Scientist: The target is a flavin reductase-like domain-containing protein from Actinomycetes: MADQVQGLDAAAFRSALAQFPAGVTIVTTRSAGGTPHGFTASSFAALSLDPPLVLVCLDQGADCFPAFIAAEQFVVNIVTPAHAKLAKRFATKGEDKFAHGSFESDEGGHPILPDAAAVIRCELEQAIPGGDHVILIGRVHDARVGSGKPVMWYRGDFLHLGQSVK

The starting design is an 80-residue minibinder: SAAEALLARKERILPRALPNLLDYIERYERLKAAGKSMKGEDSDRFDSGSLAASGLSDDENFEKIVAGFFKHMIEVIQSN

The two are predicted to dock like this:
Amino acid sequence: MADQVQGLDAAAFRSALAQFPAGVTIVTTRSAGGTPHGFTASSFAALSLDPPLVLVCLDQGADCFPAFIAAEQFVVNIVTPAHAKLAKRFATKGEDKFAHGSFESDEGGHPILPDAAAVIRCELEQAIPGGDHVILIGRVHDARVGSGKPVMWYRGDFLHLGQSVK
Amino acid sequence: SAAEALLARKERILPRALPNLLDYIERYERLKAAGKSMKGEDSDRFDSGSLAASGLSDDENFEKIVAGFFKHMIEVIQSN
């Protein structure tokens, strides 16, 4: 039998990943039954300009996993420091995420965070299993930039953007 | 026609949903056989923060997720 590869040190892996600063997104959708769903992710990436594609990774254990797999569209809301508590709520299982009216609806009833740093509206193109996550690939049909600066996620903390490196 | 558009939507969604459900089930069964948690503390460092968990066991969460797949697929089938 071939020798098995020695396992990766999970703490070392997490520590290395934590050195990669990221923006924070709240990703939202509406089920066919009309129920809003959403999750917080820092795994957002631009994928392609032509066609215009983005991706975000969703934990398979999340309550909203089945809803996103069955979704026609989703919205990526890039959040600001003012949204830090909201982002924590959307990262927590069992929370009543849409209580308190932070979201507006688009024409199709999809939740949109009106004061986000940016809003990217997507048709769900693919959902690709990737270990303990699914890669949601969205074809972008609308994107707008708000006035607020994005929040940073770095080593487990929400941080403000710092000064430019001249 | 409206019927053709509805069938086309369902034909897009169902082929996406089934492989993801099967992958989820296979992963759950593999980890359970190995005595491992379905959901480790570091399963997703970008989303995981030190936030409160639901309190569900791996088995309870598995059942909830699988039921969610059927619930949402039924809603798709029934939608106009």
């Amino acid at each position: 039998m071939a020798d098995q590869v020695q396992g990766l040190d999970a703490a070392a892996f997490r520590s290395a990943l934590a050195q990669f600063p990221a923006g924070v997104t709240i990703v939202t959708t509406r089920s066919a039954g009309g129920t809003p769903h959403g999750f917080t992710a820092s795994s957002f990436a631009a994928l392609s300009l032509d066609p215009p594609l983005v991706l975000v990774c969703l934990d398979q254990g999340a309550d909203c996993f089945p809803a996103f797999i069955a979704a026609e569209q989703f919205v990526v809301n890039i959040v600001t420091p003012a949204h830090a508590k909201l982002a924590k709520r959307f990262a927590t299982k069992g929370e009543d995420k849409f209580a308190h009216g932070s979201f507006e609806s688009d024409e199709g009833g999809h939740p949109i965070l009106p004061d986000a740093a940016a809003v990217i509206r997507c048709e769900l193109e693919q959902a690709i299993p990737g270990g303990d996550h699914v890669i949601l690939i969205g074809r972008v049909h609308d994107a707008r930039v708000g006035s607020g600066k994005p929040v940073m996620w770095y080593r487990g903390d929400f941080l403000h953007l710092g000064q430019s490196v001249k | 026609s409206a019927a053709e558009a509805l069938l086309a939507r369902k034909e897009r969604i169902l082929p996406r949903a089934l492989p993801n459900l099967l992958d989820y089930i296979e992963r759950y069964e593999r980890l359970k056989a190995a005595g491992k948690s379905m959901k480790g503390e570091d399963s997703d460092r970008f989303d995981s923060g030190s936030l409160a968990a639901s309190g569900l066991s791996d088995d309870e969460n598995f059942e909830k997720i699988v039921a969610g797949f059927f619930k949402h697929m039924i809603e798709v089938i029934q939608s106009n």

How does it sit?

Colleague: All structures and outcomes here are computed by predicting complexes and comparing their interfaces, with nothing measured. The binder's first helix runs past target Glu72, Ile69 and Pro129, and its second covers target Phe65 and Pro66. The loop between them reaches target Ser42, Lys93 and Trp153.

Scientist: What happens with the binder mutations Asp47Trp + His72Asn?

Colleague: Loop residue Asp47 grazes target Thr40, Ser42 and His133, while His72, on the second helix, rests against target His37, Pro66 and Ala67. The pair ranks far worse. No reliable pose emerges, and either mutation could be responsible.

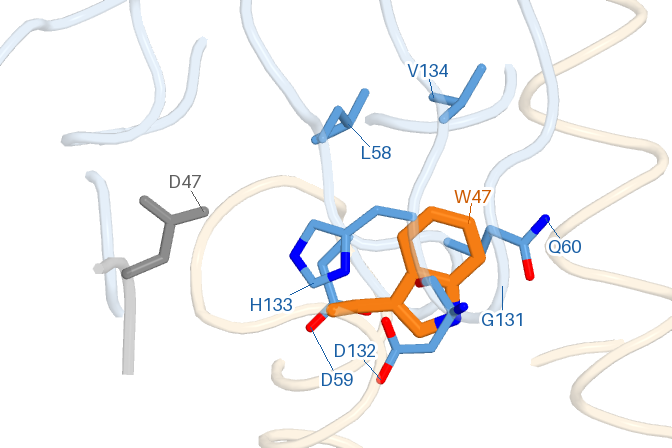
Asp47Trp overlaid on the earlier pose near target Asp59 and His133, with the old side chain gray, the new one orange and target residues blue. In every panel, a dashed line is a polar contact in that particular model; the text goes by what most predictions agree on, which may be fewer bonds.

Scientist: And Arg12Tyr + Lys64Phe, one on each helix?

Colleague: Arg12 forms a salt bridge with target Glu72, and Lys64 with target Asp63. This ranks far worse too. Its placement is uncertain, plausibly because neutral rings cannot replace those charge pairs.

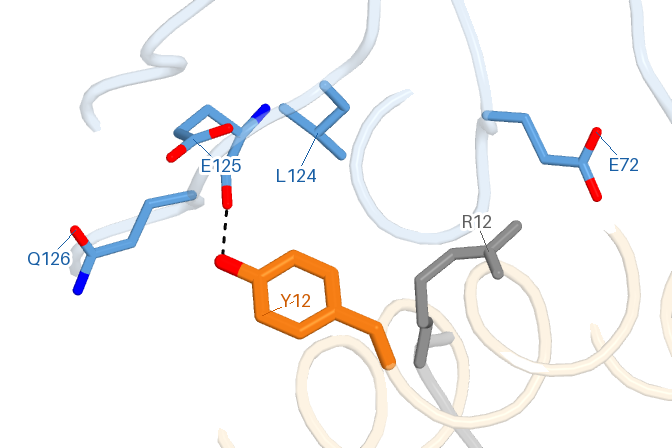
Arg12Tyr near target Glu72 and Leu124.

Scientist: What about Asp47Phe alone?

Colleague: Replacing that lightly touching aspartate gives a design that ranks far worse. The binder finds no convincing position, suggesting that this loop site accommodates a bulky ring poorly.

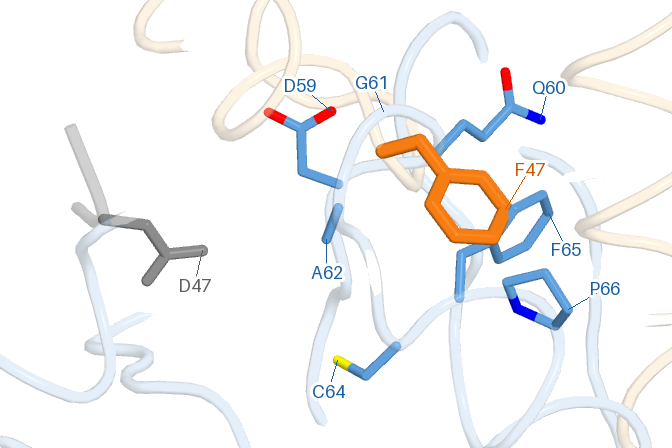
Asp47Phe overlaid on the earlier pose near target Asp59, Gln60 and Phe65.

Scientist: How does Leu22Asp + Leu51Gln fare?

Colleague: Leu22, in the first helix, has no lasting target contact, and loop residue Leu51 lies against target Lys88 and Ala91. The result ranks far worse, without a dependable pose. Making both leucines polar may cost packing within the binder or at the interface.

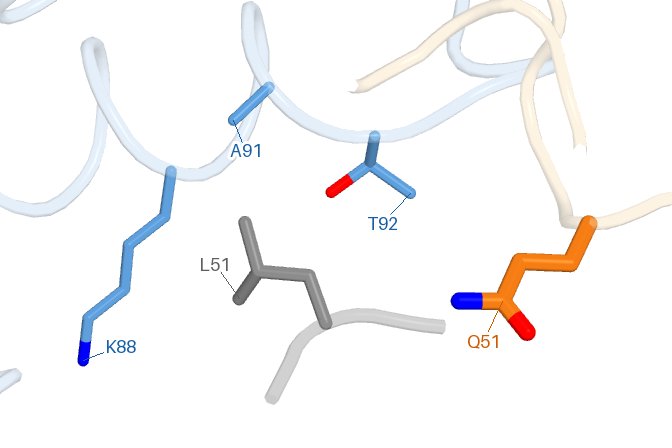
Leu51Gln overlaid on the earlier pose near target Lys88 and Ala91.

Scientist: What does Glu75Arg do?

Colleague: Glu75, late in the second helix, hydrogen-bonds to the backbone of target Gly33. Arginine ranks worse. It still touches Gly33, and binder Arg16 gains a hydrogen bond to the target's Leu124 backbone, but the original bond is gone. The site may prefer an acceptor such as carboxylate.

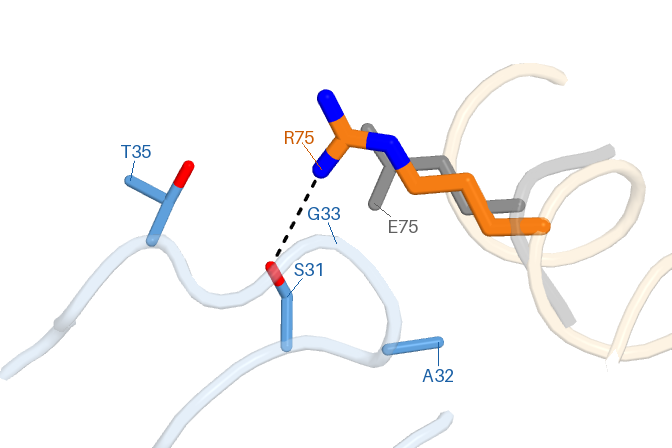
Glu75Arg near target Ala32 and Gly33.

Scientist: And Asn20Met + Gly49Ile?

Colleague: Asn20, in the first helix, contacts target Ile69 and Pro129 and hydrogen-bonds to the Ala127 backbone. Loop residue Gly49 has no regular partner. Together the mutations rank far worse and leave the pose unresolved. Losing the amide or restricting the loop could explain it.

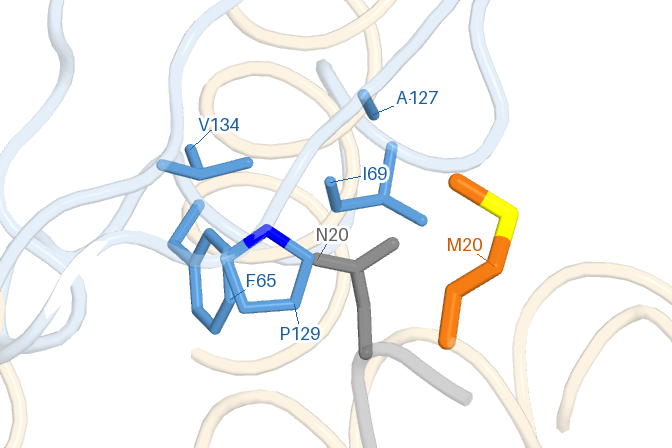
Asn20Met overlaid on the earlier pose near target Ile69, Ala127 and Pro129.

Scientist: What comes of Arg27Phe + Ile65Val?

Colleague: Arg27, on the first helix, meets target Gly131 and Asp132. Ile65, on the second, covers target Phe65 and Pro66. This round ranks far worse, with no trustworthy pose. Valine may underfill the hydrophobic patch, or phenylalanine may suit the acidic neighborhood poorly.

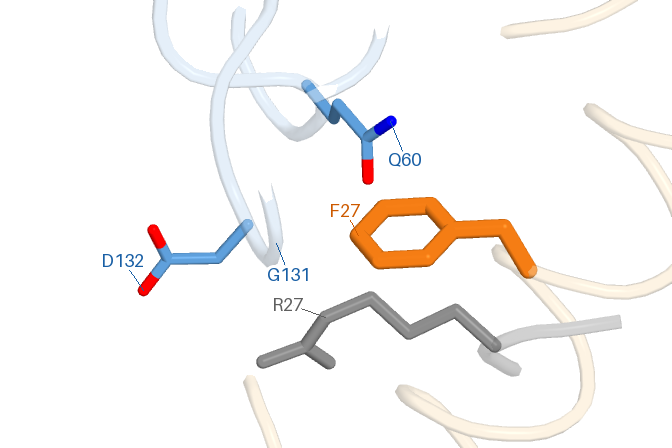
Arg27Phe overlaid on the earlier pose near target Gly131 and Asp132.

Scientist: What about Glu75Val?

Colleague: It replaces the glutamate bonded to target Gly33, and ranks far worse. No clear pose is predicted. Valine's side chain cannot hydrogen-bond and is poorly suited to helices, and both may matter.

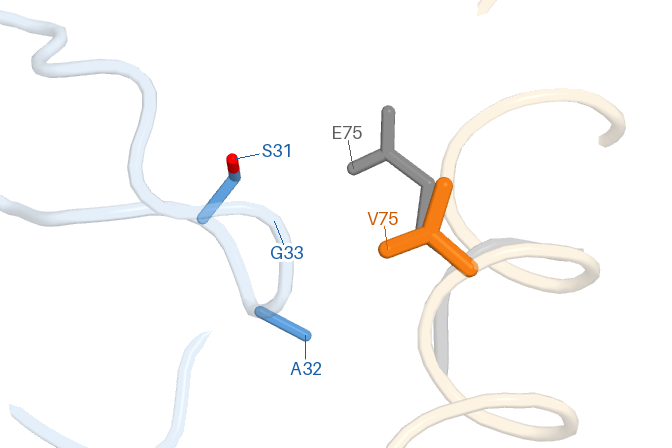
Glu75Val near target Ser31, Ala32 and Gly33.

Scientist: And Lys64Leu by itself?

Colleague: Without the lysine that pairs with target Asp63, the design ranks far worse. Leucine finds no stable partner and the binder shifts. Its Asn20 gains packing against target Ala127, but its Arg9 and Arg16 lose contacts. The salt bridge probably helps position the binder.

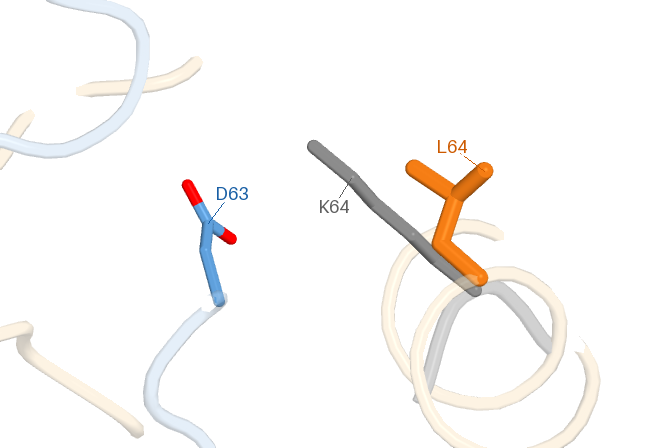
Lys64Leu near target Asp63.

Scientist: How about Asp42Leu + Asp47Lys in the loop?

Colleague: Asp42 brushes target Arg14, and Asp47 skims target Thr40, Ser42 and His133. The ranking is about unchanged, so the start remains the working design. In a shifted pose, Leu42 grazes target Asp132 and Lys47 target Trp153. Binder Arg12 loses its salt bridge while Arg16 bonds to target Leu124. Apparently position 47 need not be acidic, at least in this pairing.

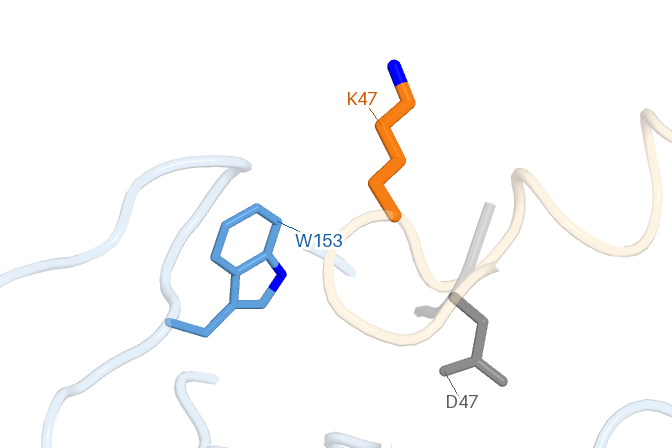
Asp47Lys near target Trp153, with the old binder overlaid on the new pose.

Scientist: What happens with Ser43Gly + Glu75Ile?

Colleague: Loop residue Ser43 just reaches target Asp59, and Glu75 has its bond to target Gly33. The combination ranks far worse. Gly43 makes no consistent contact and Ile75 leans on target Ala32, while binder Arg16 gains the bond to target Leu124. Losing glutamate again looks costly, though glycine may contribute.

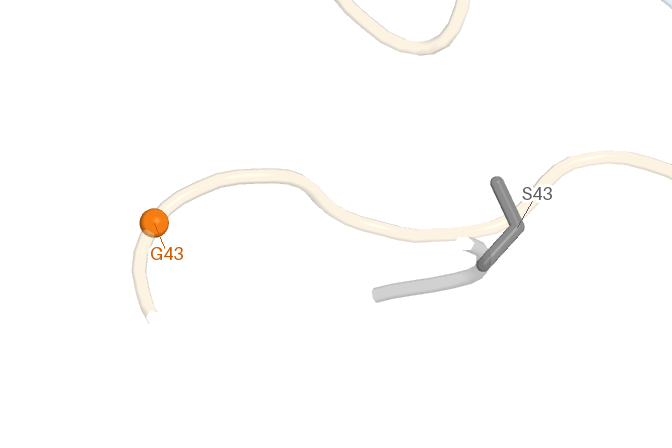
Ser43Gly, with the old binder overlaid on the new pose and no target residue close enough to draw.

Scientist: And Phe46Ile + Leu51Tyr, both in the loop?

Colleague: Phe46 touches target Ser42 and Trp153, and its backbone hydrogen-bonds to that serine. Leu51 sits against target Lys88 and Ala91. This pair ranks better and becomes the working design. Ile46 lacks the hydrogen bond but nestles among target Thr40, Ala41, Ser42, Trp153 and Phe158. Tyr51 reaches target Gly61 and Lys93, and binder Arg16 bonds to target Leu124. The branched side chain may fit this partly aromatic surface more closely, but the credit cannot be divided between the mutations.

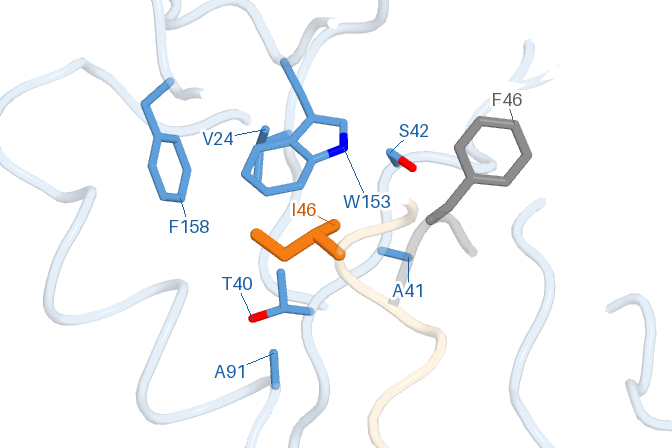
Phe46Ile among target Thr40, Ser42, Trp153 and Phe158, with the old binder overlaid on the new pose.

Scientist: From there, what does Arg45Lys + Ile65Tyr do?

Colleague: Loop residue Arg45 lightly touches target Ser43, His133 and Trp153, while Ile65 covers target Phe65 and Pro66. The variant ranks far worse. Lys45 grazes target Leu17. Tyr65 hydrogen-bonds to target Gly61 and Asp63 but leaves target Phe65, and binder Asp44 loses its contacts with target Ala18, Trp153 and Arg155. The new bonds seemingly cannot offset those losses.

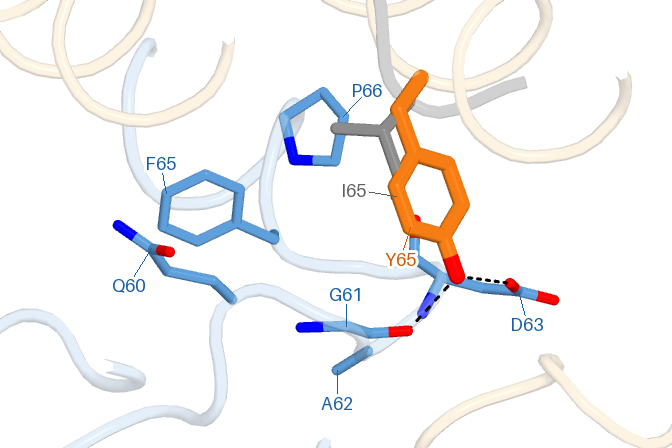
Ile65Tyr near target Gly61, Asp63, Phe65 and Pro66.

Scientist: What about Asn20His?

Colleague: Asn20 lies against target Ile69 and Pro129 and bonds to the Ala127 backbone. Histidine ranks about the same and is not kept. It preserves those contacts and adds packing on target Ala127 and Ile128, perhaps balanced by contacts lost at binder Arg16 and Ile65.

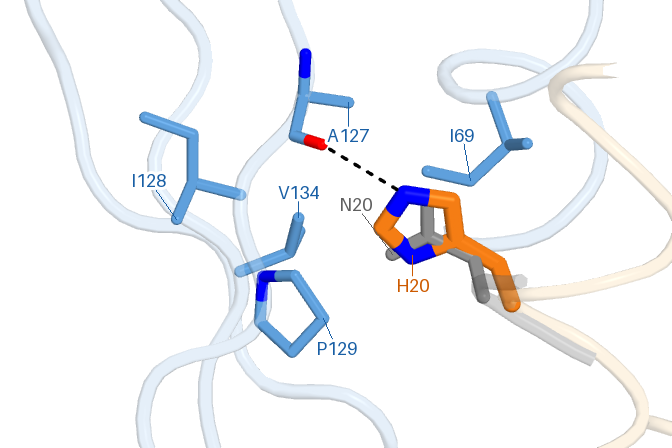
Asn20His near target Ile69, Ala127 and Pro129.

Scientist: And Asn61Met, on the second helix?

Colleague: Asn61 hydrogen-bonds to target Lys93 and the Gly61 backbone. The ranking hardly moves, so asparagine stays. Methionine only brushes both partners, suggesting that these bonds add little, perhaps because water competes for them.

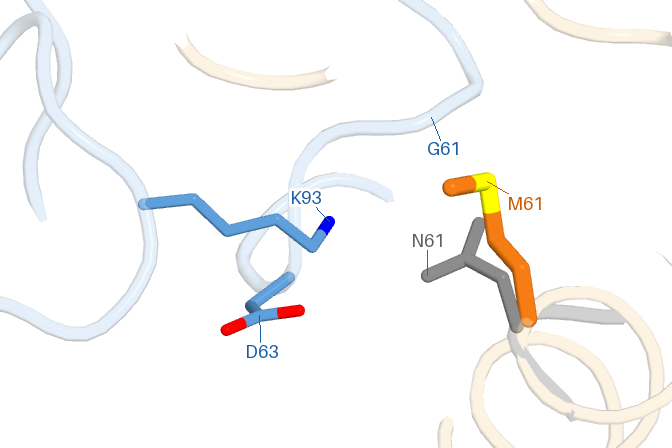
Asn61Met near target Gly61 and Lys93.

Scientist: How does Pro19Phe fare?

Colleague: Pro19, in the first helix, has no persistent target contact. Phenylalanine ranks better and joins the working design. Its ring settles on target Pro129, which binder Asn20 stops touching, while binder Arg16 and Asp23 lose hydrogen bonds to target Leu124 and Gln60, respectively. The gain may reflect new hydrophobic packing, a steadier helix without proline, or both.

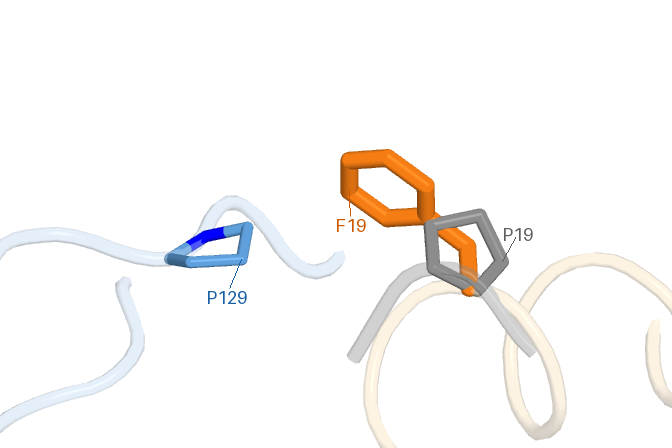
Pro19Phe near target Pro129.

Scientist: And Ser48Ala + His72Asp?

Colleague: Loop residue Ser48 skims target Asp59 and Ala91, and His72 rests on target His37, Pro66 and Ala67. This ranks worse. Ala48 has no steady partner, and Asp72 keeps only target Ala67, adding a bond to its backbone. Binder Arg16 and Asp23 regain their hydrogen bonds, but binder Tyr51 and Ile65 lose some packing. The missing histidine ring is a plausible cause, though it is never changed alone.

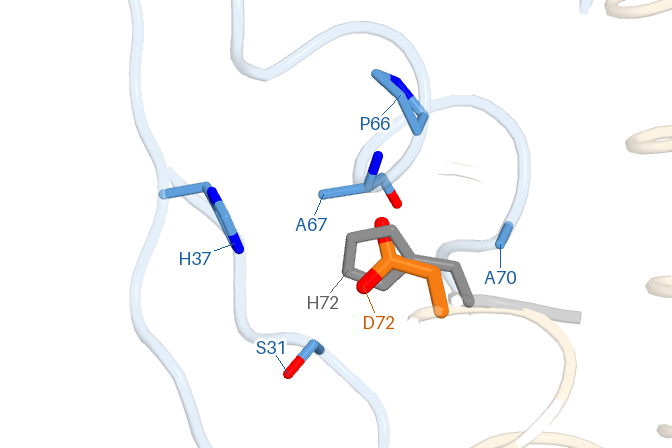
His72Asp near target His37, Pro66 and Ala67.

Scientist: Which design is best overall?

Colleague: The one carrying Pro19Phe + Phe46Ile + Leu51Tyr. It ranks far better than the start, and its interface is confidently predicted: SAAEALLARKERILPRALFNLLDYIERYERLKAAGKSMKGEDSDRIDSGSYAASGLSDDENFEKIVAGFFKHMIEVIQSN

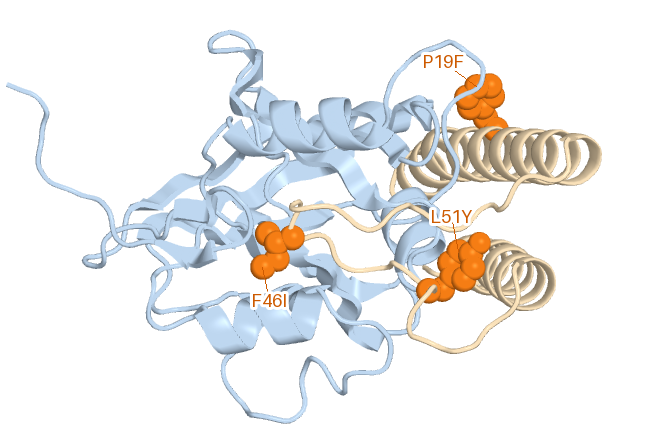
The final complex, with the target pale blue, the binder pale orange and side chains that differ from the start as orange spheres.

Scientist: So what does this target want from a binder?

Colleague: The predictions favor hydrophobic packing surrounded by polar anchors. Binder Tyr24, Ile65 and Phe69 cover the patch around target Phe65, and an aromatic ring at binder position 19 covers target Pro129. In the loop, Ile46 and Tyr51 are favored as a pair, facing target Trp153 and Lys93 respectively.

The anchors are positive charges at binder positions 9 and 64, opposite target Glu72 and Asp63, plus hydrogen bonds to the target backbone from Arg16, Arg27, Glu75 and asparagine or histidine at position 20. The predictions disfavor aromatic bulk at binder position 47, hydrophobic replacements for Lys64, and arginine or branched hydrophobics at 75. More tentatively, they favor keeping binder Ile65 and His72 over trading their packing for extra hydrogen bonds.